# Redesigning a minibinder against a Sphaerospermopsis four-helix bundle protein

The target is a four-helix bundle protein from Sphaerospermopsis.

Target sequence: MDNKSFESLDFYQDSLKLLKAAYRLADSLPNHERYNLSDQLRRSSCSILLNIAESYGRYHYLDRLRFLYIARGSLTETASIFIIAESLGYCTKEQLNWVNELREKIEKNMNGYCRFIKNSKQGQEEYGNKMEWLNGD

Starting binder: NKLEDSVEALILIAKSLKDGLVKPKKIARVLYYMYAKDPDYASVFKNFDIDKNYTKKEVKKIFMKLIKKMKKKTDDPEILKKLKELKKVVKEA

Structure prediction before any mutation:
Amino acid sequence: MDNKSFESLDFYQDSLKLLKAAYRLADSLPNHERYNLSDQLRRSSCSILLNIAESYGRYHYLDRLRFLYIARGSLTETASIFIIAESLGYCTKEQLNWVNELREKIEKNMNGYCRFIKNSKQGQEEYGNKMEWLNGD
Amino acid sequence: NKLEDSVEALILIAKSLKDGLVKPKKIARVLYYMYAKDPDYASVFKNFDIDKNYTKKEVKKIFMKLIKKMKKKTDDPEILKKLKELKKVVKEA
């Protein structure tokens, strides 16, 4: 079991920085992107933070990993939308490079945390590997 | 600033509620996971039921309780301004 508070996770703070950048870009896009790139950017970036929080609240290590893997996928999706935005002239290459550097840092630290959780085997002795989990989304 | 960062995160989560991007039940659960173990905010979640299908109205009440406690933790004008923004977003949701 990790001993760190939620806010002390290295990738949480960097994910919050990325989320703020994503919303700033989404707010700046022209109106015709409102239900397209702006919507996609808000959904994917928000998903990163929400799934990190969900993993933090879960007990069984496999359940925690599932939510971190979802967050990692959303991180990739967010970065891909920035690539599209740069190609369309909505952000600069410098801004894209900053986002990519931040994404790499988040992913590295998140992967390290996933390895820690995987090695912990938390909940395996109590519940085994076959638990049925209610999905409330 | 740790409190400022928390308020900024809450503003973005409240916007996801307002815009219908995330179900209220999931937002309630996320707020619980973020704050229920923090002594400063644990009382907000005293009767919280993780399995309950929280409505948008009930989630807004959770936000308002969090805002009230956060206001008591600061005199910083910039953080108080962001708390007003958060309250506005929650009311508009």

Nothing here is measured: every structure and every effect on binding is a model's prediction.

## Round 1: E to P at position 8, V to R at position 30

Q: E8, in the binder's first helix, forms a salt bridge with target K20. V30, in its second, packs against target L50 and A53. Could you tell me whether these substitutions are likely to hurt the interaction?

A: Yes, they are predicted to hurt it badly, and the starting design remains the incumbent. No reliable pose emerges. Proline removes a charge and disrupts helices, while arginine brings bulk and charge to a nonpolar patch, so either could be responsible.

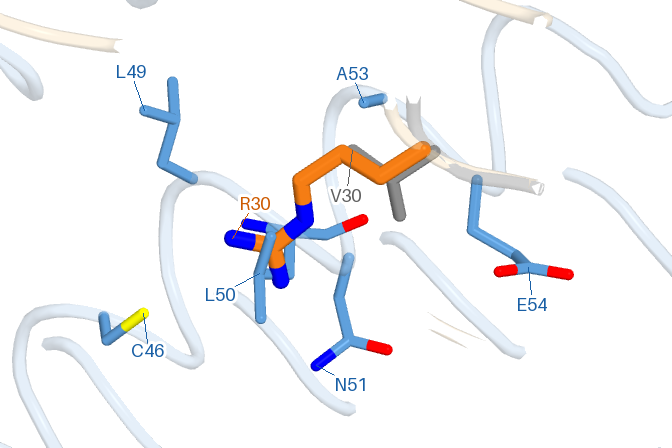
V to R at position 30, overlaid on the earlier pose near target L50, A53 and E54, with the old side chain gray, the new one orange and target residues blue. Only one of the repeated predictions is pictured each time, with dashes for its possible hydrogen bonds; the description keeps to bonds found in a majority of the models.

## Round 2: K to D at position 23, R to Q at position 29

Q: Binder K23, in a loop, has no lasting target contact. R29, in the second helix, pairs with target E54 but lies near the like-charged R58. Is binding better after these substitutions, or not?

A: Not. It is predicted to be far worse, and both are dropped. The model cannot place the binder with confidence. Losing the salt bridge is a plausible cause, but the loop change may also matter.

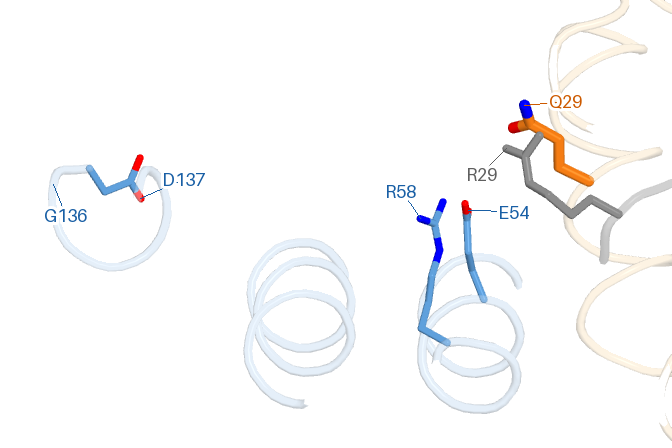
R to Q at position 29, with target E54 and R58.

## Round 3: A to L at position 14

Q: Binder A14 is in the first helix and makes no steady contact with the target. What would you expect from leucine here?

A: Expect roughly unchanged binding, so the incumbent stays. L14 does not engage the target either, which probably explains the indifference, although neighboring I13 loses its contact with target L50.

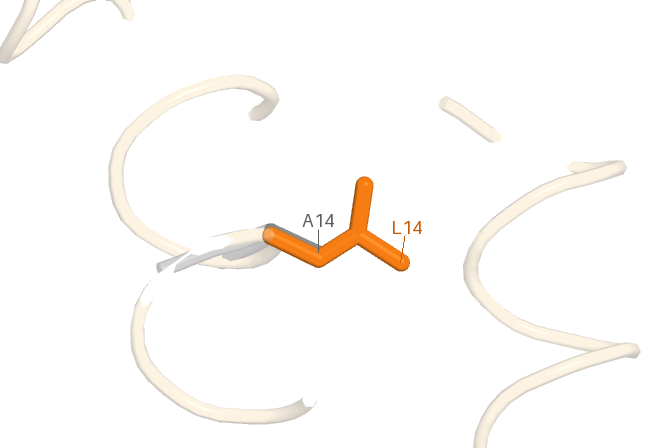
A to L at position 14, with no target residue near enough to draw.

## Round 4: L to F at position 12, V to R at position 30

Q: Binder L12, in the first helix, rests against target L19 and Y23, and V30 against target L50 and A53. Would these substitutions hurt how the binder sticks?

A: Yes, they are predicted to hurt severely, and neither is kept. There is no dependable pose to inspect. Sharing R30 with round 1 makes arginine a suspect, though neither round isolates it.

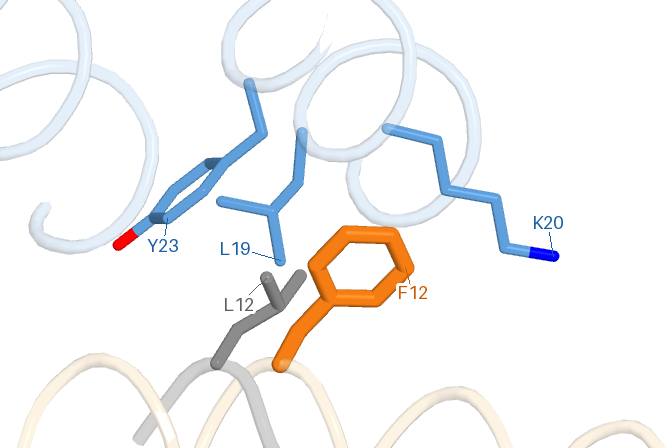
L to F at position 12, with target L19, K20 and Y23.

## Round 5: D to T at position 19

Q: Binder D19, in the first helix, only grazes target R42. Gain, loss or no change from threonine?

A: A large predicted loss, so D19 stays. The complex no longer has a convincing pose. Such a faint contact hardly explains this, but the acid may attract R42 over a distance, and threonine is also a poor helix former.

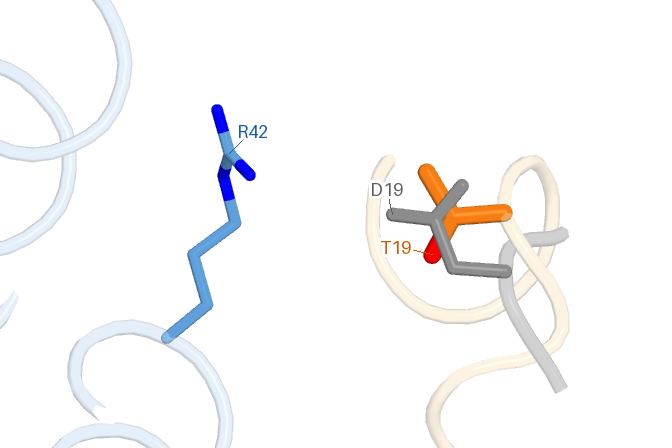
D to T at position 19, with target R42.

## Round 6: M to K at position 34

Q: Binder M34, in the second helix, lies against target F6. True or false: relative to the incumbent, lysine would favor binding.

A: False; it is predicted to disfavor binding strongly and is discarded. The binder's placement becomes uncertain. Lysine is as flexible as methionine, but its charged tip probably suits this nonpolar spot poorly.

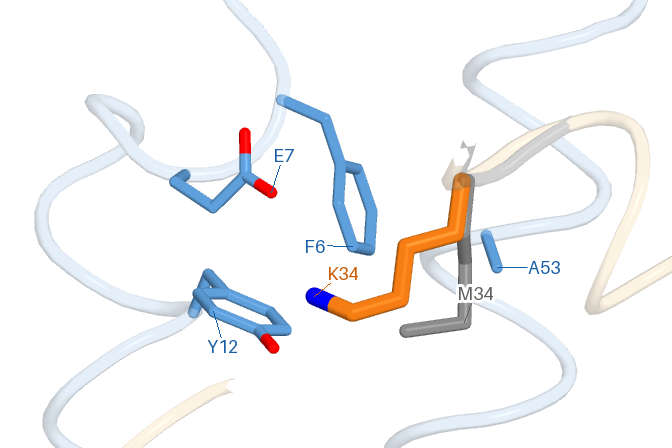
M to K at position 34, overlaid on the earlier pose near target F6, E7, Y12 and A53.

## Round 7: V to G at position 30, K to E at position 57

Q: Binder V30 contacts target L50 and A53, while K57, in the third helix, has no steady target contact. Could you let me know whether this pair is likely to hurt the interaction?

A: No, it should help greatly, and this design becomes the incumbent. G30 only brushes L50 and A53, and E57 makes no steady contact. Binder M34 gains target L49 and A53, and binder L21 gains target D39, while binder I13 loses L50. Removing valine may let the second helix settle closer, but this round cannot divide the credit.

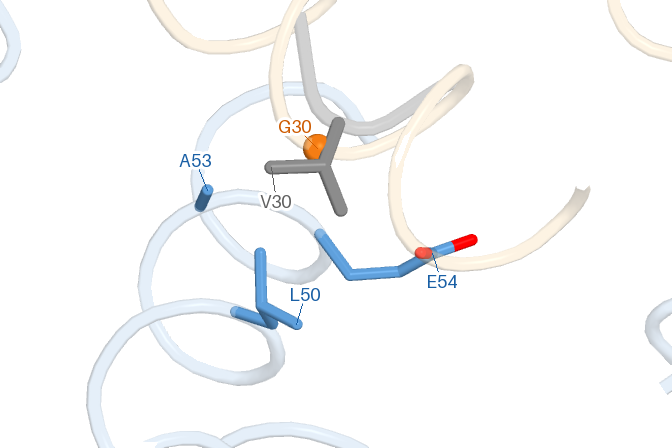
V to G at position 30, with target L50, A53 and E54.

## Round 8: A to L at position 9

Q: Binder A9, in the first helix, touches target L16. Is binding better with leucine, or not?

A: Not better; it is predicted to be about the same, and A9 stays. L9 reaches target Y12 and L49 as well as L16, but binder M34 loses L49. The added packing may merely offset that loss.

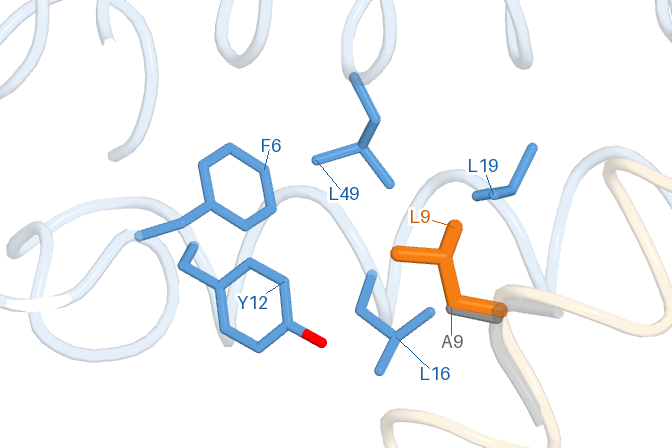
A to L at position 9, with target Y12, L16 and L49.

## Round 9: L to F at position 12

Q: In the incumbent, binder L12 packs against target L19, K20 and Y23. What would you expect from phenylalanine alone?

A: Expect much the same binding, so L12 is retained. F12 meets the same three residues, suggesting that this site accepts either large nonpolar side chain. Elsewhere, binder I13 regains target L50, while binder A9 and M34 lose target L16 and L49, respectively.

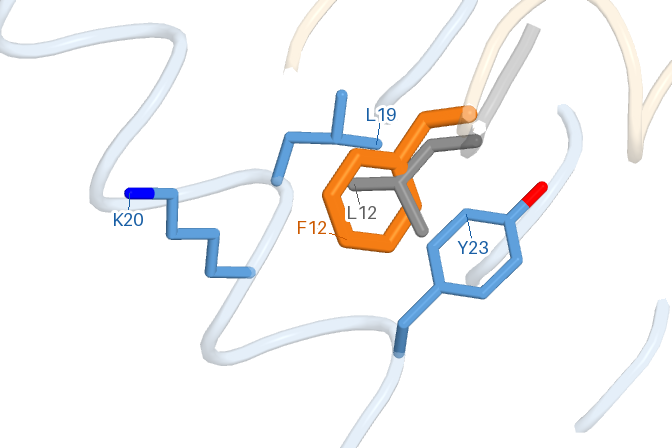
L to F at position 12, with target L19, K20 and Y23.

## Round 10: L to F at position 12, S to D at position 43

Q: Binder L12 sits against target L19, K20 and Y23, whereas S43, in a loop, has no steady target contact. Would these substitutions hurt how the binder sticks?

A: No, likely no real effect, and the incumbent stands. F12 keeps all three partners and D43 finds none, so the new charge probably lies too far away to matter.

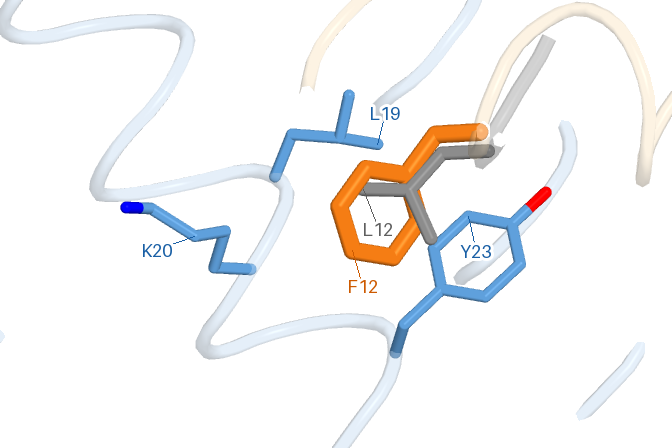
L to F at position 12, with target L19, K20 and Y23.

## Round 11: A to V at position 9

Q: Binder A9 packs against target L16. Gain, loss or no change from valine?

A: A steep predicted loss, so valine is rejected. V9 still touches L16. Binder D5 gains a salt bridge to target K20, and binder S16 and the L12 backbone gain hydrogen bonds to target Y23, while L12 loses K20 and binder M34 loses target L49. These contacts do not explain the drop. Since leucine is tolerated, valine's branching next to the helix backbone is a likelier problem than size.

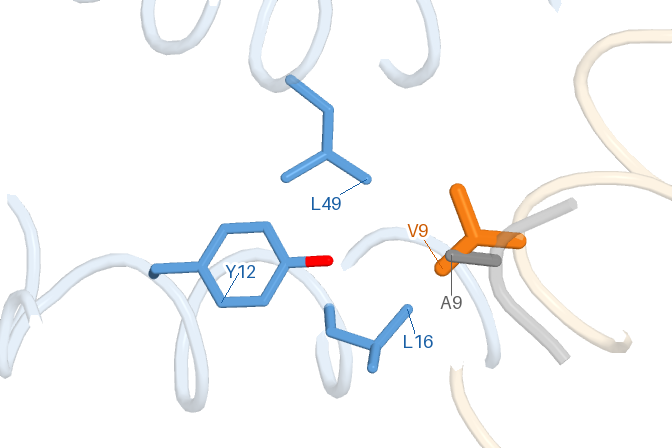
A to V at position 9, with target Y12, L16 and L49.

## Round 12: S to A at position 16

Q: Binder S16, in the first helix, lightly touches target Y23 and C46. True or false: relative to the incumbent, alanine would favor binding.

A: True, by the prediction, and this is the new incumbent. A16 touches the same pair just as lightly. Binder D19 now forms a salt bridge with target R42, the binder's L12 backbone hydrogen-bonds to target Y23, and binder I13 meets target L50, though binder A9 loses target L16. Alanine may steady the helix and spare a hydroxyl from burial.

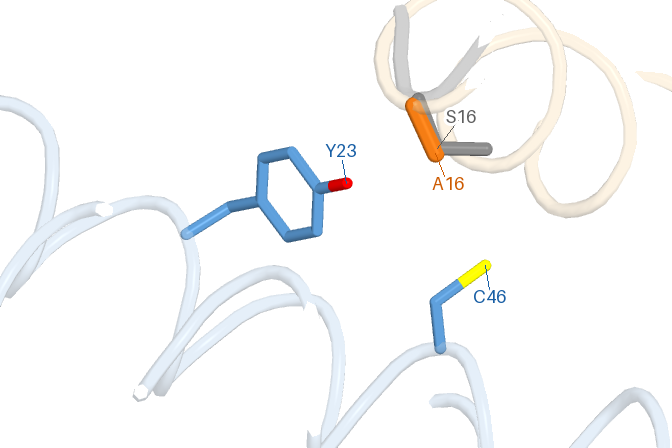
S to A at position 16, with target Y23 and C46.

## Round 13: D to G at position 5

Q: Binder D5, early in the first helix, leans on target L16. Could you tell me whether glycine is likely to hurt the interaction?

A: No, the predicted interaction stays about the same, and D5 remains. G5 only skims target Y12 and L16, so the aspartate's contact probably contributes little.

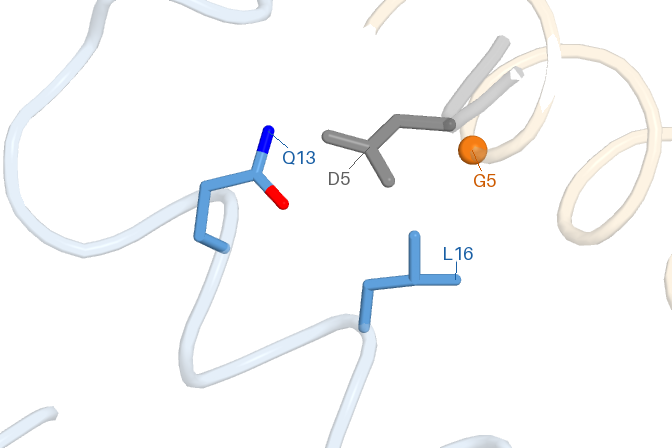
D to G at position 5, with target Q13 and L16.

## Round 14: A to L at position 9

Q: With A16 in place, binder A9 makes only glancing contact with target Y12, L16 and L49. Is binding better with leucine now, or not?

A: Better, yes, according to the model, and L9 joins the incumbent. It packs against Y12 and L16, although binder I13 loses target L50 and binder Y33 loses a hydrogen bond to target R58. The same substitution is neutral in round 8, so A16 may leave a gap here that leucine can usefully fill.

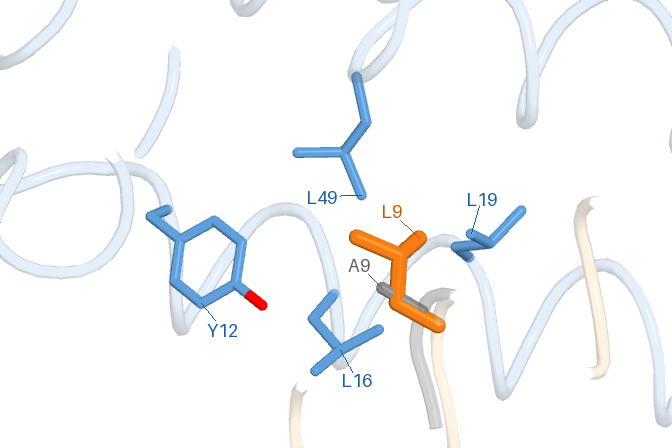
A to L at position 9, with target Y12, L16 and L49.

## Round 15: K to E at position 2, L to Q at position 21

Q: Binder K2, at the start of the first helix, touches target E7. L21, in the following loop, packs against target D39 and R42. What would you expect from these substitutions?

A: Expect much weaker binding, so neither is adopted. The model finds no trustworthy pose. E2 could repel E7, and polar glutamine could pack less well than leucine, but the effects cannot be separated.

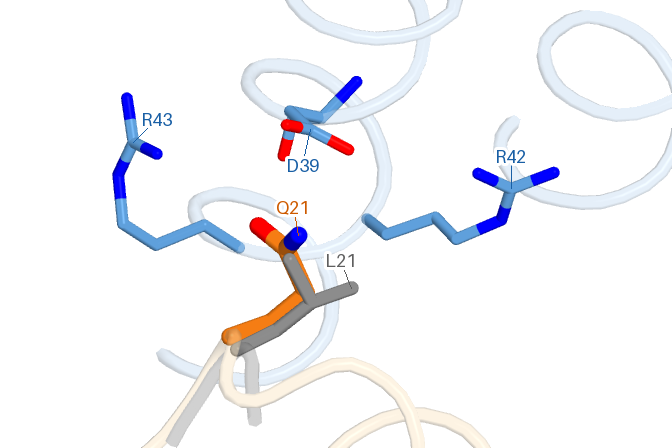
L to Q at position 21, with target D39, R42 and R43.

## Round 16: E to R at position 8

Q: Binder E8 lies against target K20 and forms a salt bridge with it. Would arginine hurt how the binder sticks?

A: Yes, it is predicted to hurt a great deal, and E8 stays. R8 puts a positive charge beside K20, presumably turning attraction into repulsion.

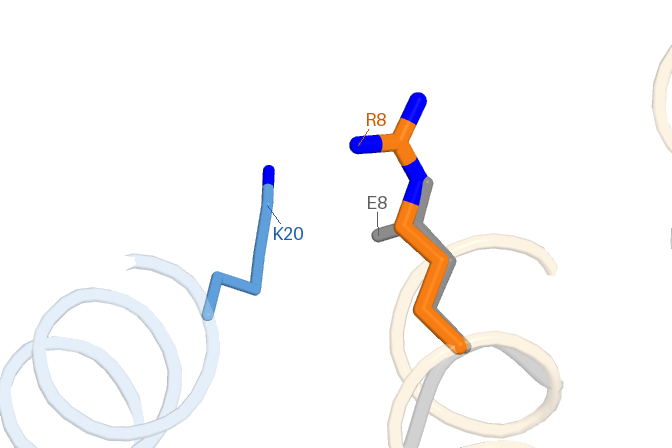
E to R at position 8, with target K20.

## Round 17: E to D at position 8

Q: Binder E8 still pairs with target K20. Gain, loss or no change from aspartate?

A: Essentially no predicted change, so the incumbent holds. D8 preserves both the packing and the salt bridge. Taken with round 16, this suggests that charge matters more here than length.

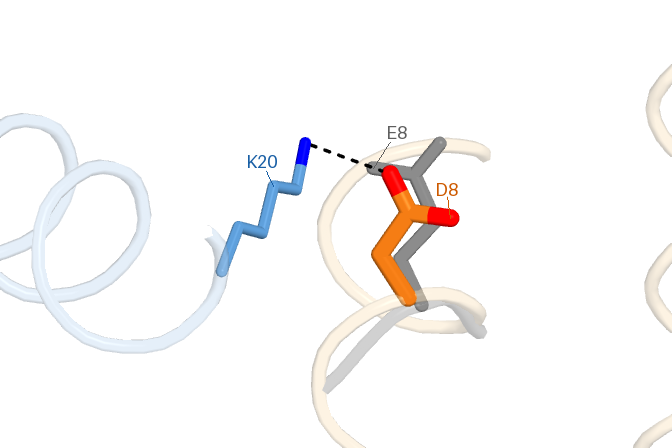
E to D at position 8, with target K20.

## Round 18: G to V at position 30

Q: Binder G30 is in faint contact with target L50 and A53. True or false: relative to the incumbent, restoring valine would favor binding.

A: False; it is predicted to disfavor binding sharply, and G30 stays. No credible pose remains. This substitution isolates position 30 and shows that the incumbent depends on glycine over valine, probably because the helix fits too closely for the added bulk. The separate contribution of binder E57 remains unknown.

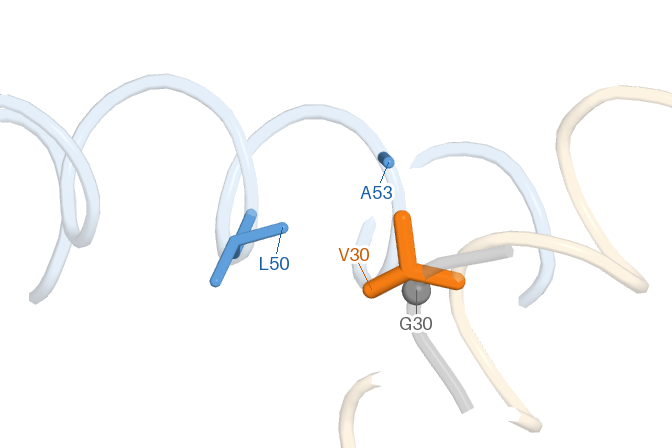
G to V at position 30, with target L50 and A53.

## The final design

The best design is that of round 14, predicted to bind far better than the start through a confidently modelled interface. It carries A to L at position 9, S to A at position 16, V to G at position 30 and K to E at position 57.

Final binder: NKLEDSVELLILIAKALKDGLVKPKKIARGLYYMYAKDPDYASVFKNFDIDKNYTKEEVKKIFMKLIKKMKKKTDDPEILKKLKELKKVVKEA

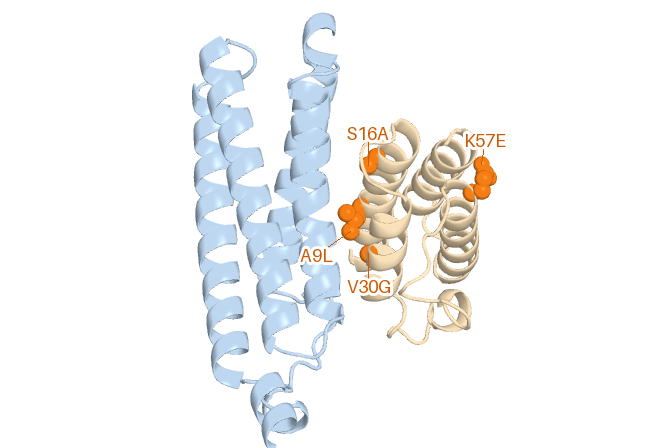
The whole final complex, with the target pale blue, the binder pale orange and the side chains that differ from the start as orange spheres.

## What this target wants

Along the binder's first helix, the predictions favor an acid at position 8 facing target K20, and L or F at position 12 against target L19 and Y23. They prefer alanine to serine at position 16 and, once it is present, leucine at position 9 against target Y12 and L16. They also favor keeping D19, which pairs with target R42.

In the second helix, they favor glycine at position 30, opposite target L50 and A53, and nonpolar M34 against target F6 and A53. Binder K26 and R29 form salt bridges with target E54, Y33 covers target A53 to G57, and loop residues L21 and V22 meet target R42 and L50, though none of these is tested alone.

The predictions argue against arginine at binder position 8, valine at 9, threonine at 19, a bulkier residue at 30 and lysine at 34. Overall, they favor matched charges and a close fit over simply adding contacts.